A phenylalanine sits on a loop of eukaryotic guanylate kinase, an oily ring in a site otherwise crowded with charged and polar side chains. This kinase is the target, and the binder is a nanobody. Every structure here is computed, and each edit's effect is inferred from how a model rates the predicted interface, with nothing measured.

Target sequence: MPVISKYDTKDYPPLILCGPSGVGKSSLIKRMMEDFPNSFGFSVSHTTRAPRGQEVNGVEYYFVTREEMEKDIAEGKFIEHAIVHNNIYGTSFESVMKVVENKKICILDIDVQGVQQVMKSGMKAEYVLIKPPSFEELERRLRGRGTDSEESIQVRLRNCKYELEMGEKLNIPHVIVNDNFDKAYEELRRIILPIIQHQNV

Starting nanobody: QVQLVESGGGLVQAGGTLKLSCAASGSTYDLNRWAWYRQAPGKQRELVASIRFGADINYADSVKGRFTISKDNAENTLYLRMNSLKPEDTAVYYCKAIRNFGYEDIQYWGQGTQVTVSS

Predicted starting complex, target first:
């Protein structure tokens, strides 16, 4: 049996959210969890970076060696992973299933490369792309934070453009344009409400 | 540029109650992961309770049923209500907040507030 076939999410499919920085994902998640405080949870990710200061294993991350993580990735234990500043980060099937075992939908806020990996894995999940109304409006939102150098802003804009282009190519089933927050949230609610209501059988 | 300031610590007798507060100021956007940690003399700092997006709550086993974490988003303040306090709860309590950028994060800590539980 493939490793993925051992991990049945049943009535608790993960909710996979992607979209560029500045699009308002955090606000949408916050509102969703306020309205449904017992329905959602988060997995603990793995990383090969060393704990910073007072970080606790199993809280911020599962801190593992590169050798351990590369082995576990090769054994198919991760639904997605990414390299960031020469460290590996990833989401394991086991970590997601701990949320499912508590009868909660696991929220995965991951980039489009991670979304692609999850889609290829065949894991049952709900996929949502959050988009700005235009790239110009996203740029305005990013610049309005007022703390970054022009060089840093250009890097972020390049990454945001990549996220949007890849998001379109992946044919993500649910696309929400966050122009009006209340309207965008009602679209998100419409996606999740049938899942939550099904669980109440 | 986030500043976290804890308050509400003090001396209390065993069985007593305290409520800790952690006020956040500065650029507080996307601070969605919050926690209370504590450190007793000669021990490593340990998680007490965490809350993510105001709803995904976890407690250390040693405090379950006695402590309650909550977050007031309007006042941008994290709380820890501590009931049935024991001498073992004596520690400096620290507030933590995390701003995430995908897998990158920036962590902010308060300076701590002393809680002393006398027998």
């Amino acid at each position: 049996m493939p490793v993925i076939s051992k991990y049945d999410t049943k009535d608790y499919p993960p909710l996979i959210l992607c979209g560029p920085s500045g699009v308002g994902k955090s606000s949408l998640i916050k509102r969703m969890m306020e309205d449904f405080p017992n329905s959602f949870g988060f997995s603990v990710s793995h990383t090969t970076r060393a704990p910073r200061g007072q970080e606790v294993n199993g809280v911020e991350y599962y801190f593992v060696t590169r050798e351990e993580m590369e082995k576990d990735i090769a054994e198919g234990k991760f639904i997605e992973h990414a390299i960031v500043h020469n460290n590996i980060y990833g989401t394991s099937f086991e970590s997601v299933m701990k949320v499912v075992e508590n009868k909660k939908i696991c929220i995965l806020d991951i980039d489009v490369q991670g979304v692609q990996q999850v889609m290829k894995s065949g894991m049952k999940a709900e996929y949502v792309l959050i988009k700005p109304p235009s790239f110009e409006e996203l740029e305005r939102r990013l610049r309005g934070r007022g703390t970054d150098s022009e060089e840093s802003i250009q890097v972020r804009l390049r990454n945001c453009k990549y996220e949007l282009e890849m998001g379109e190519k992946l044919n993500i089933p649910h696309v929400i344009v966050n122009d009006n927050f209340d309207k965008a949230y009602e679209e998100l609610r419409r996606i999740i409400l049938p899942i939550i209501q099904h669980q109440n059988v | 540029q986030v500043q976290l300031v804890e308050s509400g610590g003090g001396l209390v007798q065993a069985g007593g109650t305290l409520k800790l507060s952690c006020a956040a100021s500065g650029s507080t956007y996307d601070l969605n992961r919050w926690a209370w940690y504590r450190q007793a003399p000669g021990k490593q700092r340990e998680l007490v309770a965490s809350i993510r997006f105001g709803a995904d709550i976890n407690y250390a086993d040693s405090v379950k049923g006695r402590f309650t974490i909550s977050k007031d988003n309007a006042e941008n303040t994290l709380y820890l209500r501590m009931n049935s306090l024991k001498p073992e709860d004596t520690a400096v309590y620290y507030c933590k907040a995390i701003r995430n950028f995908g897998y990158e994060d920036i962590q902010y800590w308060g300076q701590g507030t002393q809680v002393t539980v006398s027998s």

Residues are numbered sequentially along each chain, without an antibody numbering scheme. Edits are always to the nanobody, whose binding loops are CDR1, CDR2 and CDR3. Each variant is made from the best design so far and compared with it.

What happens with D30W and E104L together? In CDR1, D30 hydrogen-bonds to target S26 and forms a salt bridge with target R145. In CDR3, E104 lies against target V84 and H85, hydrogen-bonding to the histidine. The variant ranks far worse than the start, and the model cannot place it reliably. Trading polar contacts for greasy bulk may be the cause, but neither edit can be blamed alone.

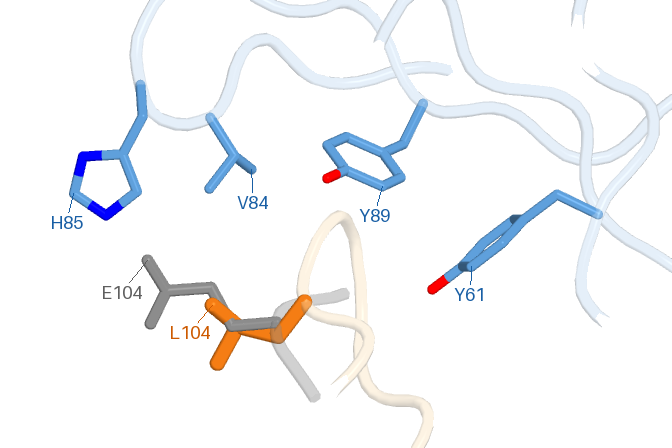
E104L is laid onto the earlier pose near target Y61, V84, H85 and Y89, with the old side chain gray, the new one orange and target residues blue. In every panel, a dashed line is a polar contact in that particular model; a bond that most other predictions lack is treated as absent in the text.

How does the design respond to N32K with R52M? N32 in CDR1 hydrogen-bonds to target S26, and the nanobody's R52, in CDR2, rests on that loop phenylalanine, target F42. The pair is predicted to be very harmful. No dependable pose emerges, so there are no new contacts to explain the loss.

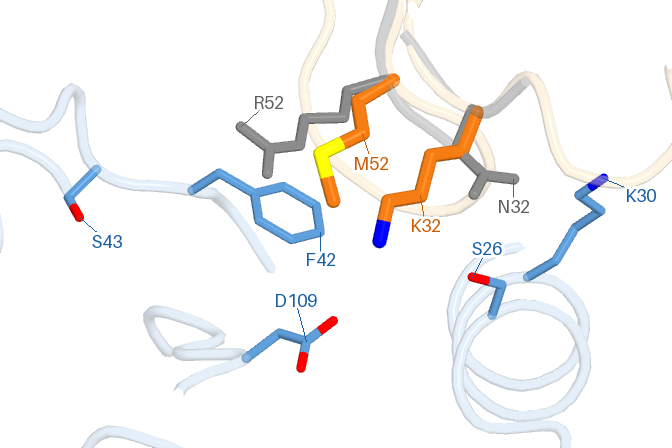
R52M and N32K are overlaid on the earlier pose beside target S26, K30 and F42.

What about Y29F with Y103S? Y29 in CDR1 leans on target R145. Y103 in CDR3 reaches the target's strands, lying against E80 and Y89 and hydrogen-bonding to E80 and T91. By the model, this variant is far less likely to bind, and its placement is uncertain. Serine removes a whole ring while phenylalanine removes only a hydroxyl, so Y103S seems the likelier cause, though the pairing cannot prove it.

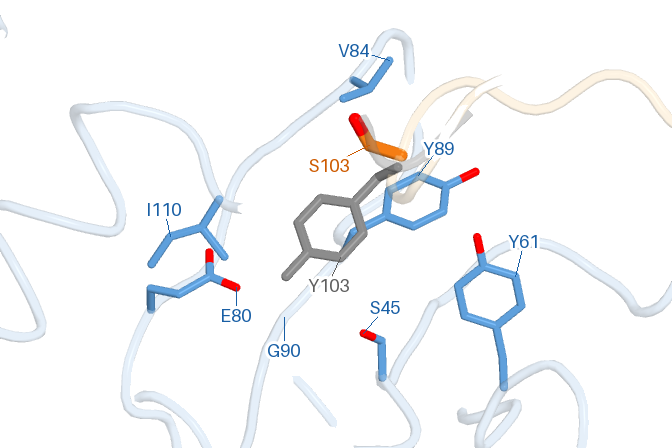
Y103S is shown among target E80, V84, Y89 and I110.

What do F53Y and E104R do together? F53 in CDR2 nestles between target F42 and the helix carrying target S26, I29, K30 and M33, while nanobody E104 meets target V84 and H85. This variant ranks better, and both edits are carried forward. Y53 keeps contact with target S26, I29 and F42 and adds a hydrogen bond to target D109. R104 stays against target V84 but leaves H85, and nanobody D30 and F101 now reach target S21. The added hydroxyl may help, as may a positive charge in a site rich in acids, but their shares cannot be separated.

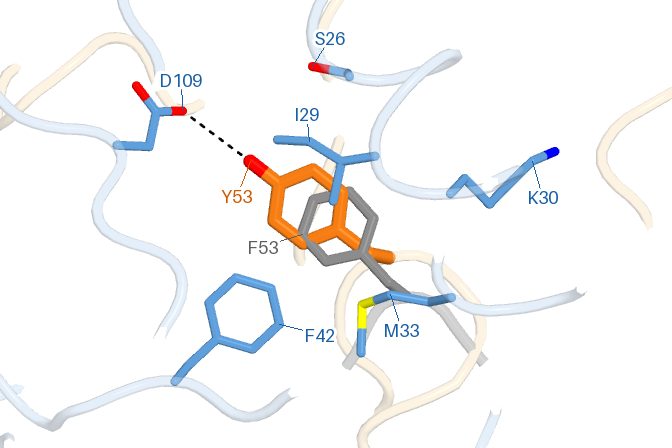
F53Y appears with target S26, I29, M33, F42 and D109.

How does D30N fare alongside Y103S? D30 now hydrogen-bonds to target S21, S26 and the backbone of G22. Y103 bonds to target E80 and T91, with its ring against target A82, Y89 and G90. The combination is predicted to be strongly deleterious, and the model settles on no trustworthy arrangement. Both variants carrying Y103S fall sharply, which suggests that the ring matters, although here the charge of D30 is lost too.

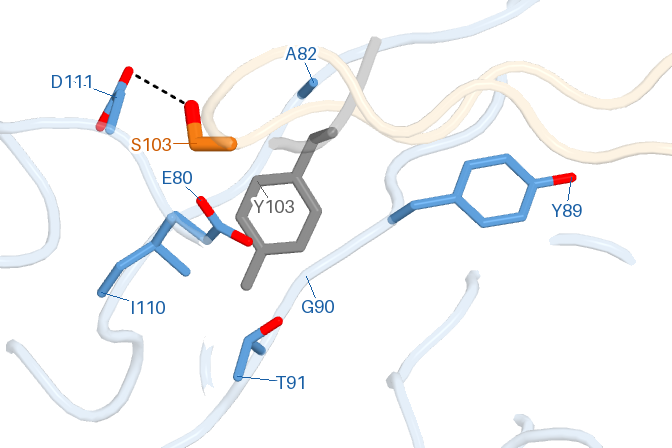
Y103S is drawn with target E80, A82, Y89 and T91.

What follows from N32P with Y103I? These replace the asparagine bonded to target S26 and the tyrosine bonded to target E80 and T91. Binding is predicted to be much weaker, with no reliable pose to inspect. Isoleucine is hydrophobic but lacks tyrosine's reach and hydroxyl, and proline may distort CDR1. Either could account for the result.

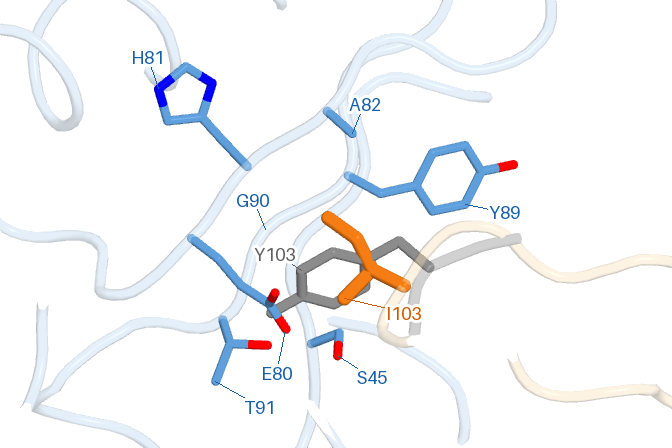
Y103I is seen beside target E80, A82, Y89 and T91.

Where do R33E and R104T lead? R33 in CDR1 only grazes target E60, and R104 lies along target V84. The variant ranks far worse. Neither new side chain holds a steady target contact, and the nanobody shifts, losing the hydrogen bonds from its Y29 to target R156 and from its D30 to target S21 and S26. Repulsion between the new glutamate and target E60 is plausible, but losing the long arginine at 104 may also count.

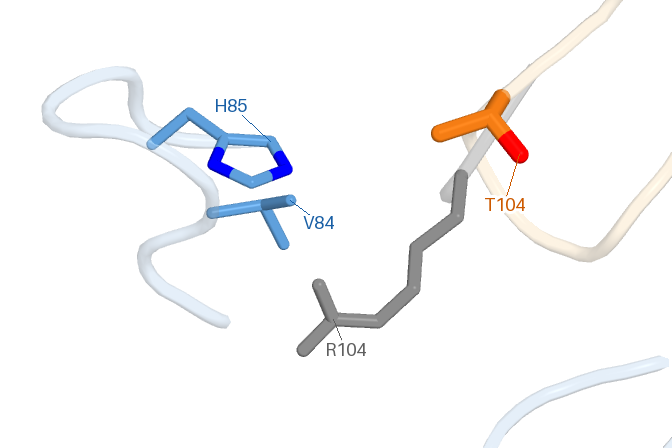
R104T is pictured next to target V84 and H85.

Does R52L alone make a difference? The nanobody's R52 rests against target F42. The edit is predicted to be neutral and is not kept. Leucine meets the same ring, while nanobody D56 gains a hydrogen bond to the backbone of target F42. At this stage, a hydrocarbon surface seems to serve here as well as a charged side chain.

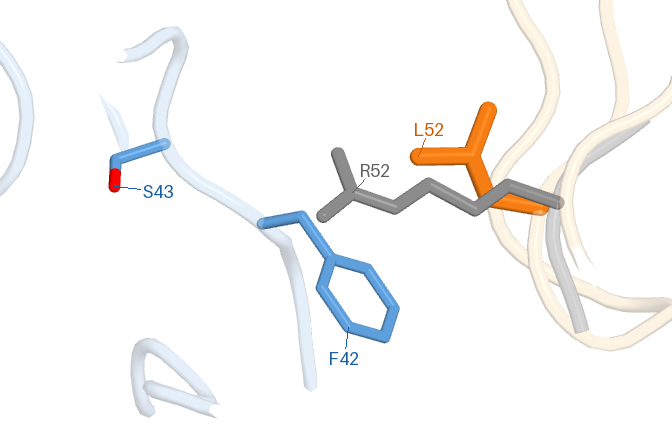
R52L is shown with target F42 and S43.

What is the effect of Y29I? The tyrosine lies against target L142 and R145 and hydrogen-bonds to target R156. This variant is predicted to bind more weakly. Isoleucine gives up those partners and meets target G22 instead, probably because a short, branched side chain can neither spread along one arginine nor offer an oxygen to the other.

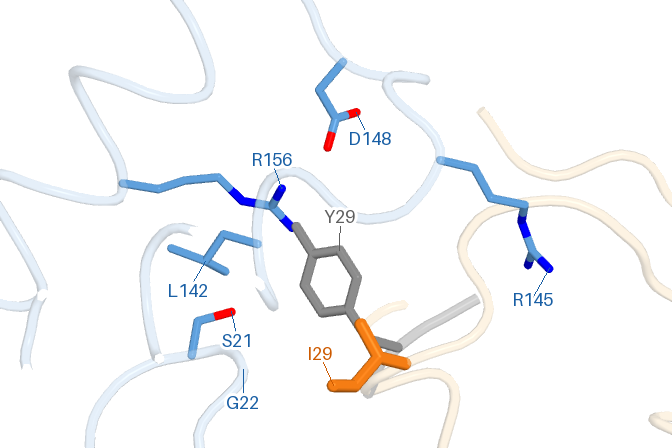
Y29I is drawn among target G22, L142, R145 and R156.

How does Y103F compare? It removes only the hydroxyl of the tyrosine that hydrogen-bonds to target E80 and T91. The edit is predicted to be harmful. Phenylalanine retains the ring's contacts with target E80, A82, Y89 and G90, but the hydrogen bonds disappear. Because so little else changes, this is good evidence that the hydroxyl itself contributes in the model.

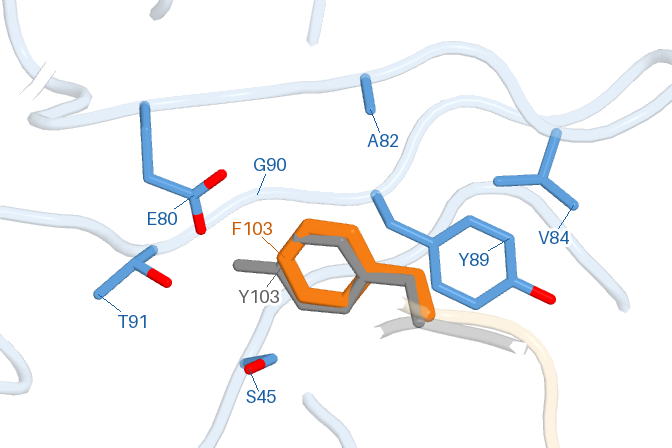
Y103F appears with target E80, A82, Y89, G90 and T91.

What comes of F101H? F101 in CDR3 touches P20 and S21 on a target loop and E163 on a target helix. The model makes this variant more likely to bind, and it becomes the best design so far. Histidine keeps the same neighbors and adds a hydrogen bond to target E163. A ring containing nitrogen probably suits a spot beside a carboxylate, since it preserves a flat contact surface while supplying a donor.

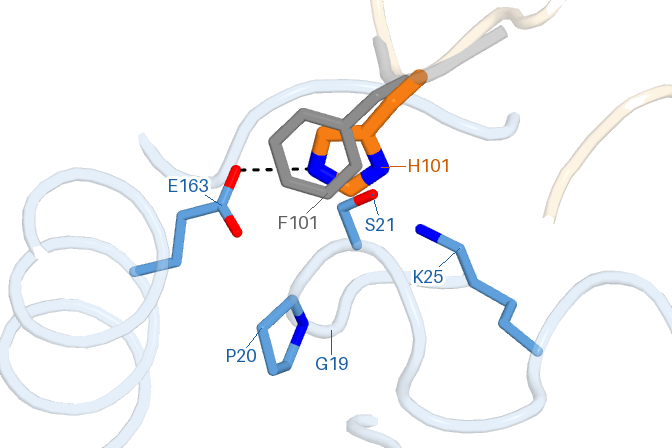
F101H is seen near target P20, S21, K25 and E163.

What happens when D30P joins K96L? D30 hydrogen-bonds to target S21, S26 and the G22 backbone, whereas K96 in CDR3 just brushes target E55 and E60. Together the edits are predicted to be highly deleterious, and the complex cannot be modelled with confidence. Proline cannot make aspartate's side-chain bonds, and leucine removes a positive charge near target acids. Every variant that edits D30 falls sharply, but each carries a second edit.

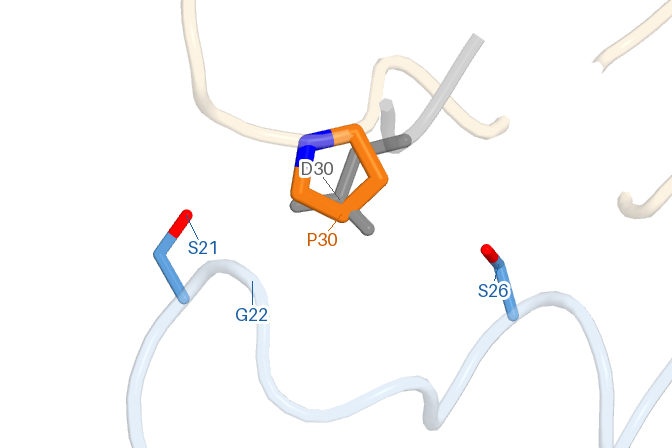
D30P is pictured beside target S21, G22 and S26.

Does N58D change anything? N58 in CDR2 makes only glancing contact with target V59. The variant ranks worse. Aspartate finds no lasting partner, nanobody L47 loses target V56, and nanobody D105 ends up near the like charge of target E55. Extra negative charge may be unwelcome beside this acidic loop, though the evidence is indirect.

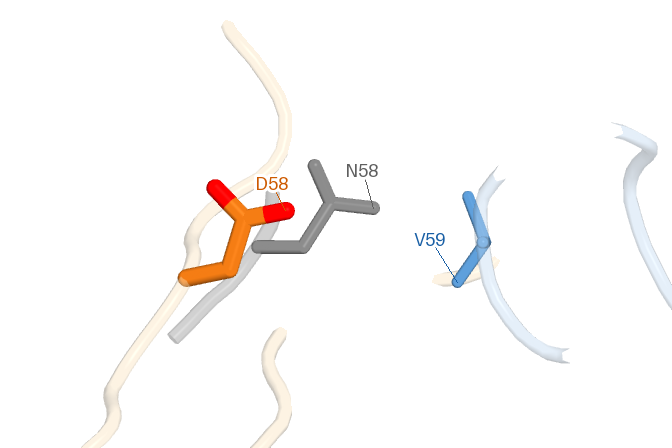
N58D is shown next to target V59.

And L31I? L31 in CDR1 is only just within reach of target K30. The swap is predicted to be harmless but brings no gain, so leucine stays. Isoleucine remains equally marginal, and contacts gained and lost elsewhere appear to balance, as might be expected of a conservative edit at the edge of an interface.

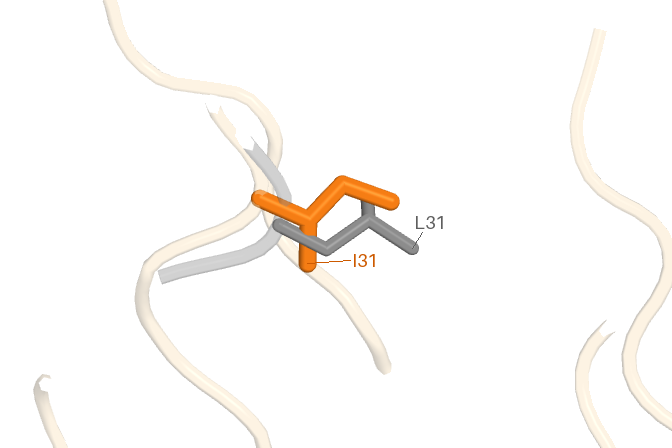
L31I is shown with no target residue close enough to be drawn.

What do N100R and G102S do as a pair? Both lie in CDR3, where N100 has no consistent target contact and G102 only skims target D109. The variant is predicted to bind more tightly, and both edits join the best design so far. R100 forms a salt bridge with target E60 and lies against target Y61. S102 hydrogen-bonds to target D109 through both backbone and side chain, and also touches target I110 and bonds to its backbone. Nanobody R33 and I98 engage target E60 as well, although D30 loses its bonds to target S21 and G22. Giving nearly idle positions complementary partners probably explains the gain, but neither edit is tested alone.

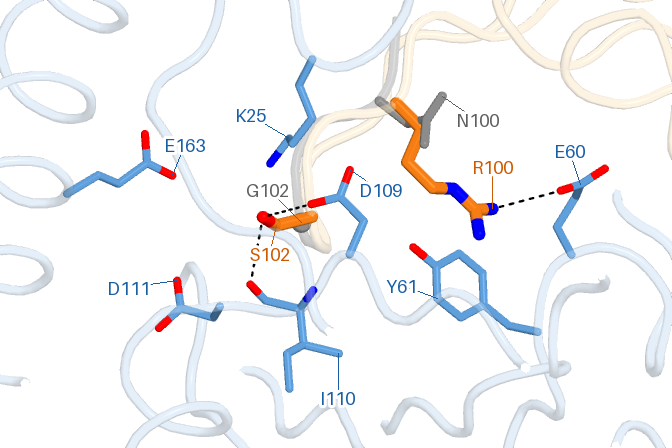
G102S and N100R are drawn with target E60, Y61, D109 and I110.

How do Y103M and D105V play out? Y103 holds its place against the target's strands, while D105 in CDR3 forms salt bridges with the target's R49 and R52. The pair is predicted to be deleterious. Methionine still touches target E80, A82 and Y89 but makes no hydrogen bonds there, valine has no stable partner, and the pose shifts. Both edits remove polar interactions, so both may contribute.

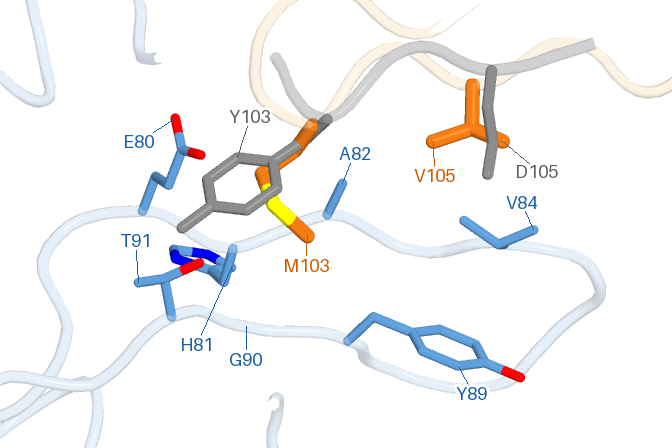
Y103M and D105V appear with target E80, H81, A82 and Y89.

What results from Y53E with S102Y? Y53 spans target S26, I29, K30, M33 and F42, and S102 bonds to target D109 and I110. By the model, binding becomes far less likely. E53 retains only target F42. Y102 hydrogen-bonds to target E80 and touches target A82, I110 and D111, but serine's bonds are gone, as is the salt bridge from nanobody D105 to target R52. A carboxylate probably suits the oily patch poorly, and a large ring at 102 may displace its neighbors.

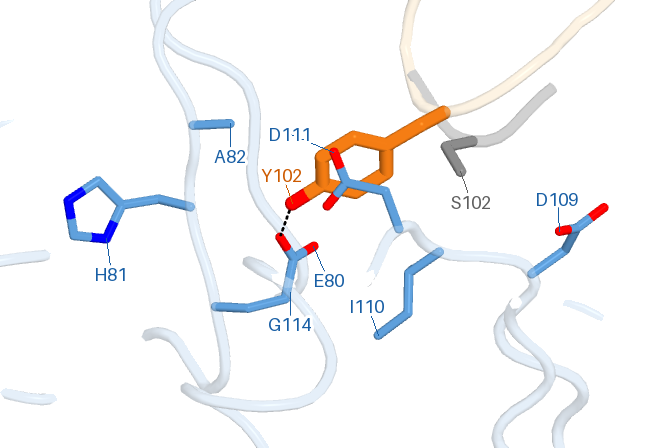
S102Y is seen among target E80, A82, D109, I110 and D111.

What about S27D with S102K? S27 in CDR1 lightly brushes target R145, G146 and T147, while S102 fits against target D109 and I110. This variant ranks far worse. D27 stays at the fringe. K102 touches target D111 and forms a salt bridge with target E163, but serine's hydrogen bonds vanish and nanobody D105 again loses its salt bridge to target R52. Both larger replacements at 102 accompany that loss, suggesting a need for a small residue, although neither is made in isolation.

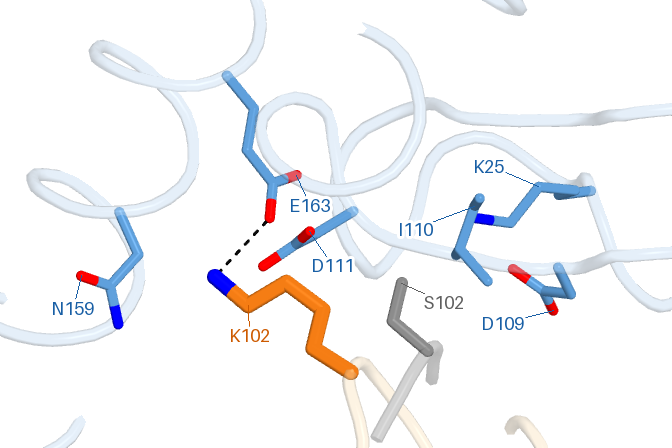
S102K is pictured with target D109, I110, D111 and E163.

The best design overall carries F53Y, N100R, F101H, G102S and E104R. It ranks far better than the start, and the model is confident of its interface.

Final sequence: QVQLVESGGGLVQAGGTLKLSCAASGSTYDLNRWAWYRQAPGKQRELVASIRYGADINYADSVKGRFTISKDNAENTLYLRMNSLKPEDTAVYYCKAIRRHSYRDIQYWGQGTQVTVSS

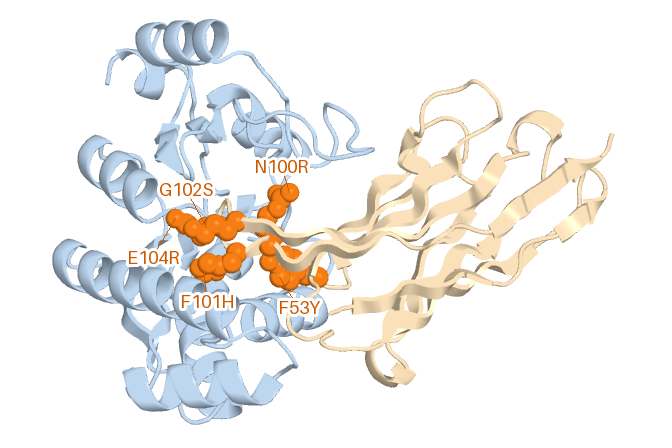
The whole final complex is shown with the target pale blue, the nanobody pale orange and the side chains that differ from the start as orange spheres.

For this target, the predictions favor a CDR3 that combines close fit with polar partners. The clearest cases are tyrosine at 103, whose hydroxyl reaches target E80 and T91, and histidine at 101, which bonds to target E163. Each outranks phenylalanine in a direct comparison. Paired edits support, less firmly, a small serine at 102 against target D109 and I110, arginines at 100 and 104, and aspartate at 105 facing target R49 and R52. In the final complex, nanobody R100 and R33 form salt bridges with target E60, and R104 forms one with target D111.

In the other loops, the model prefers tyrosine at 29, against target R145 and R156, and appears to favor an aromatic ring at 53, over target I29, M33 and F42. Nanobody D30 and N32, which meet target R145 and S26 respectively, seem worth keeping, though neither is edited alone. Position 31 tolerates isoleucine, and 52 tolerates leucine in the background tested. The nanobody's framework residues Y37, R45, L47 and W109 lie along the target loop from Q54 to V59, and their importance is untested.

The predictions argue against adding acids near target E55 and E60 or on the oily patch, enlarging position 102, and replacing hydrogen-bonding or salt-bridging side chains with purely hydrophobic ones. They favor keeping the existing fit while adding a hydrogen-bond donor or a positive charge where a target carboxylate is within reach.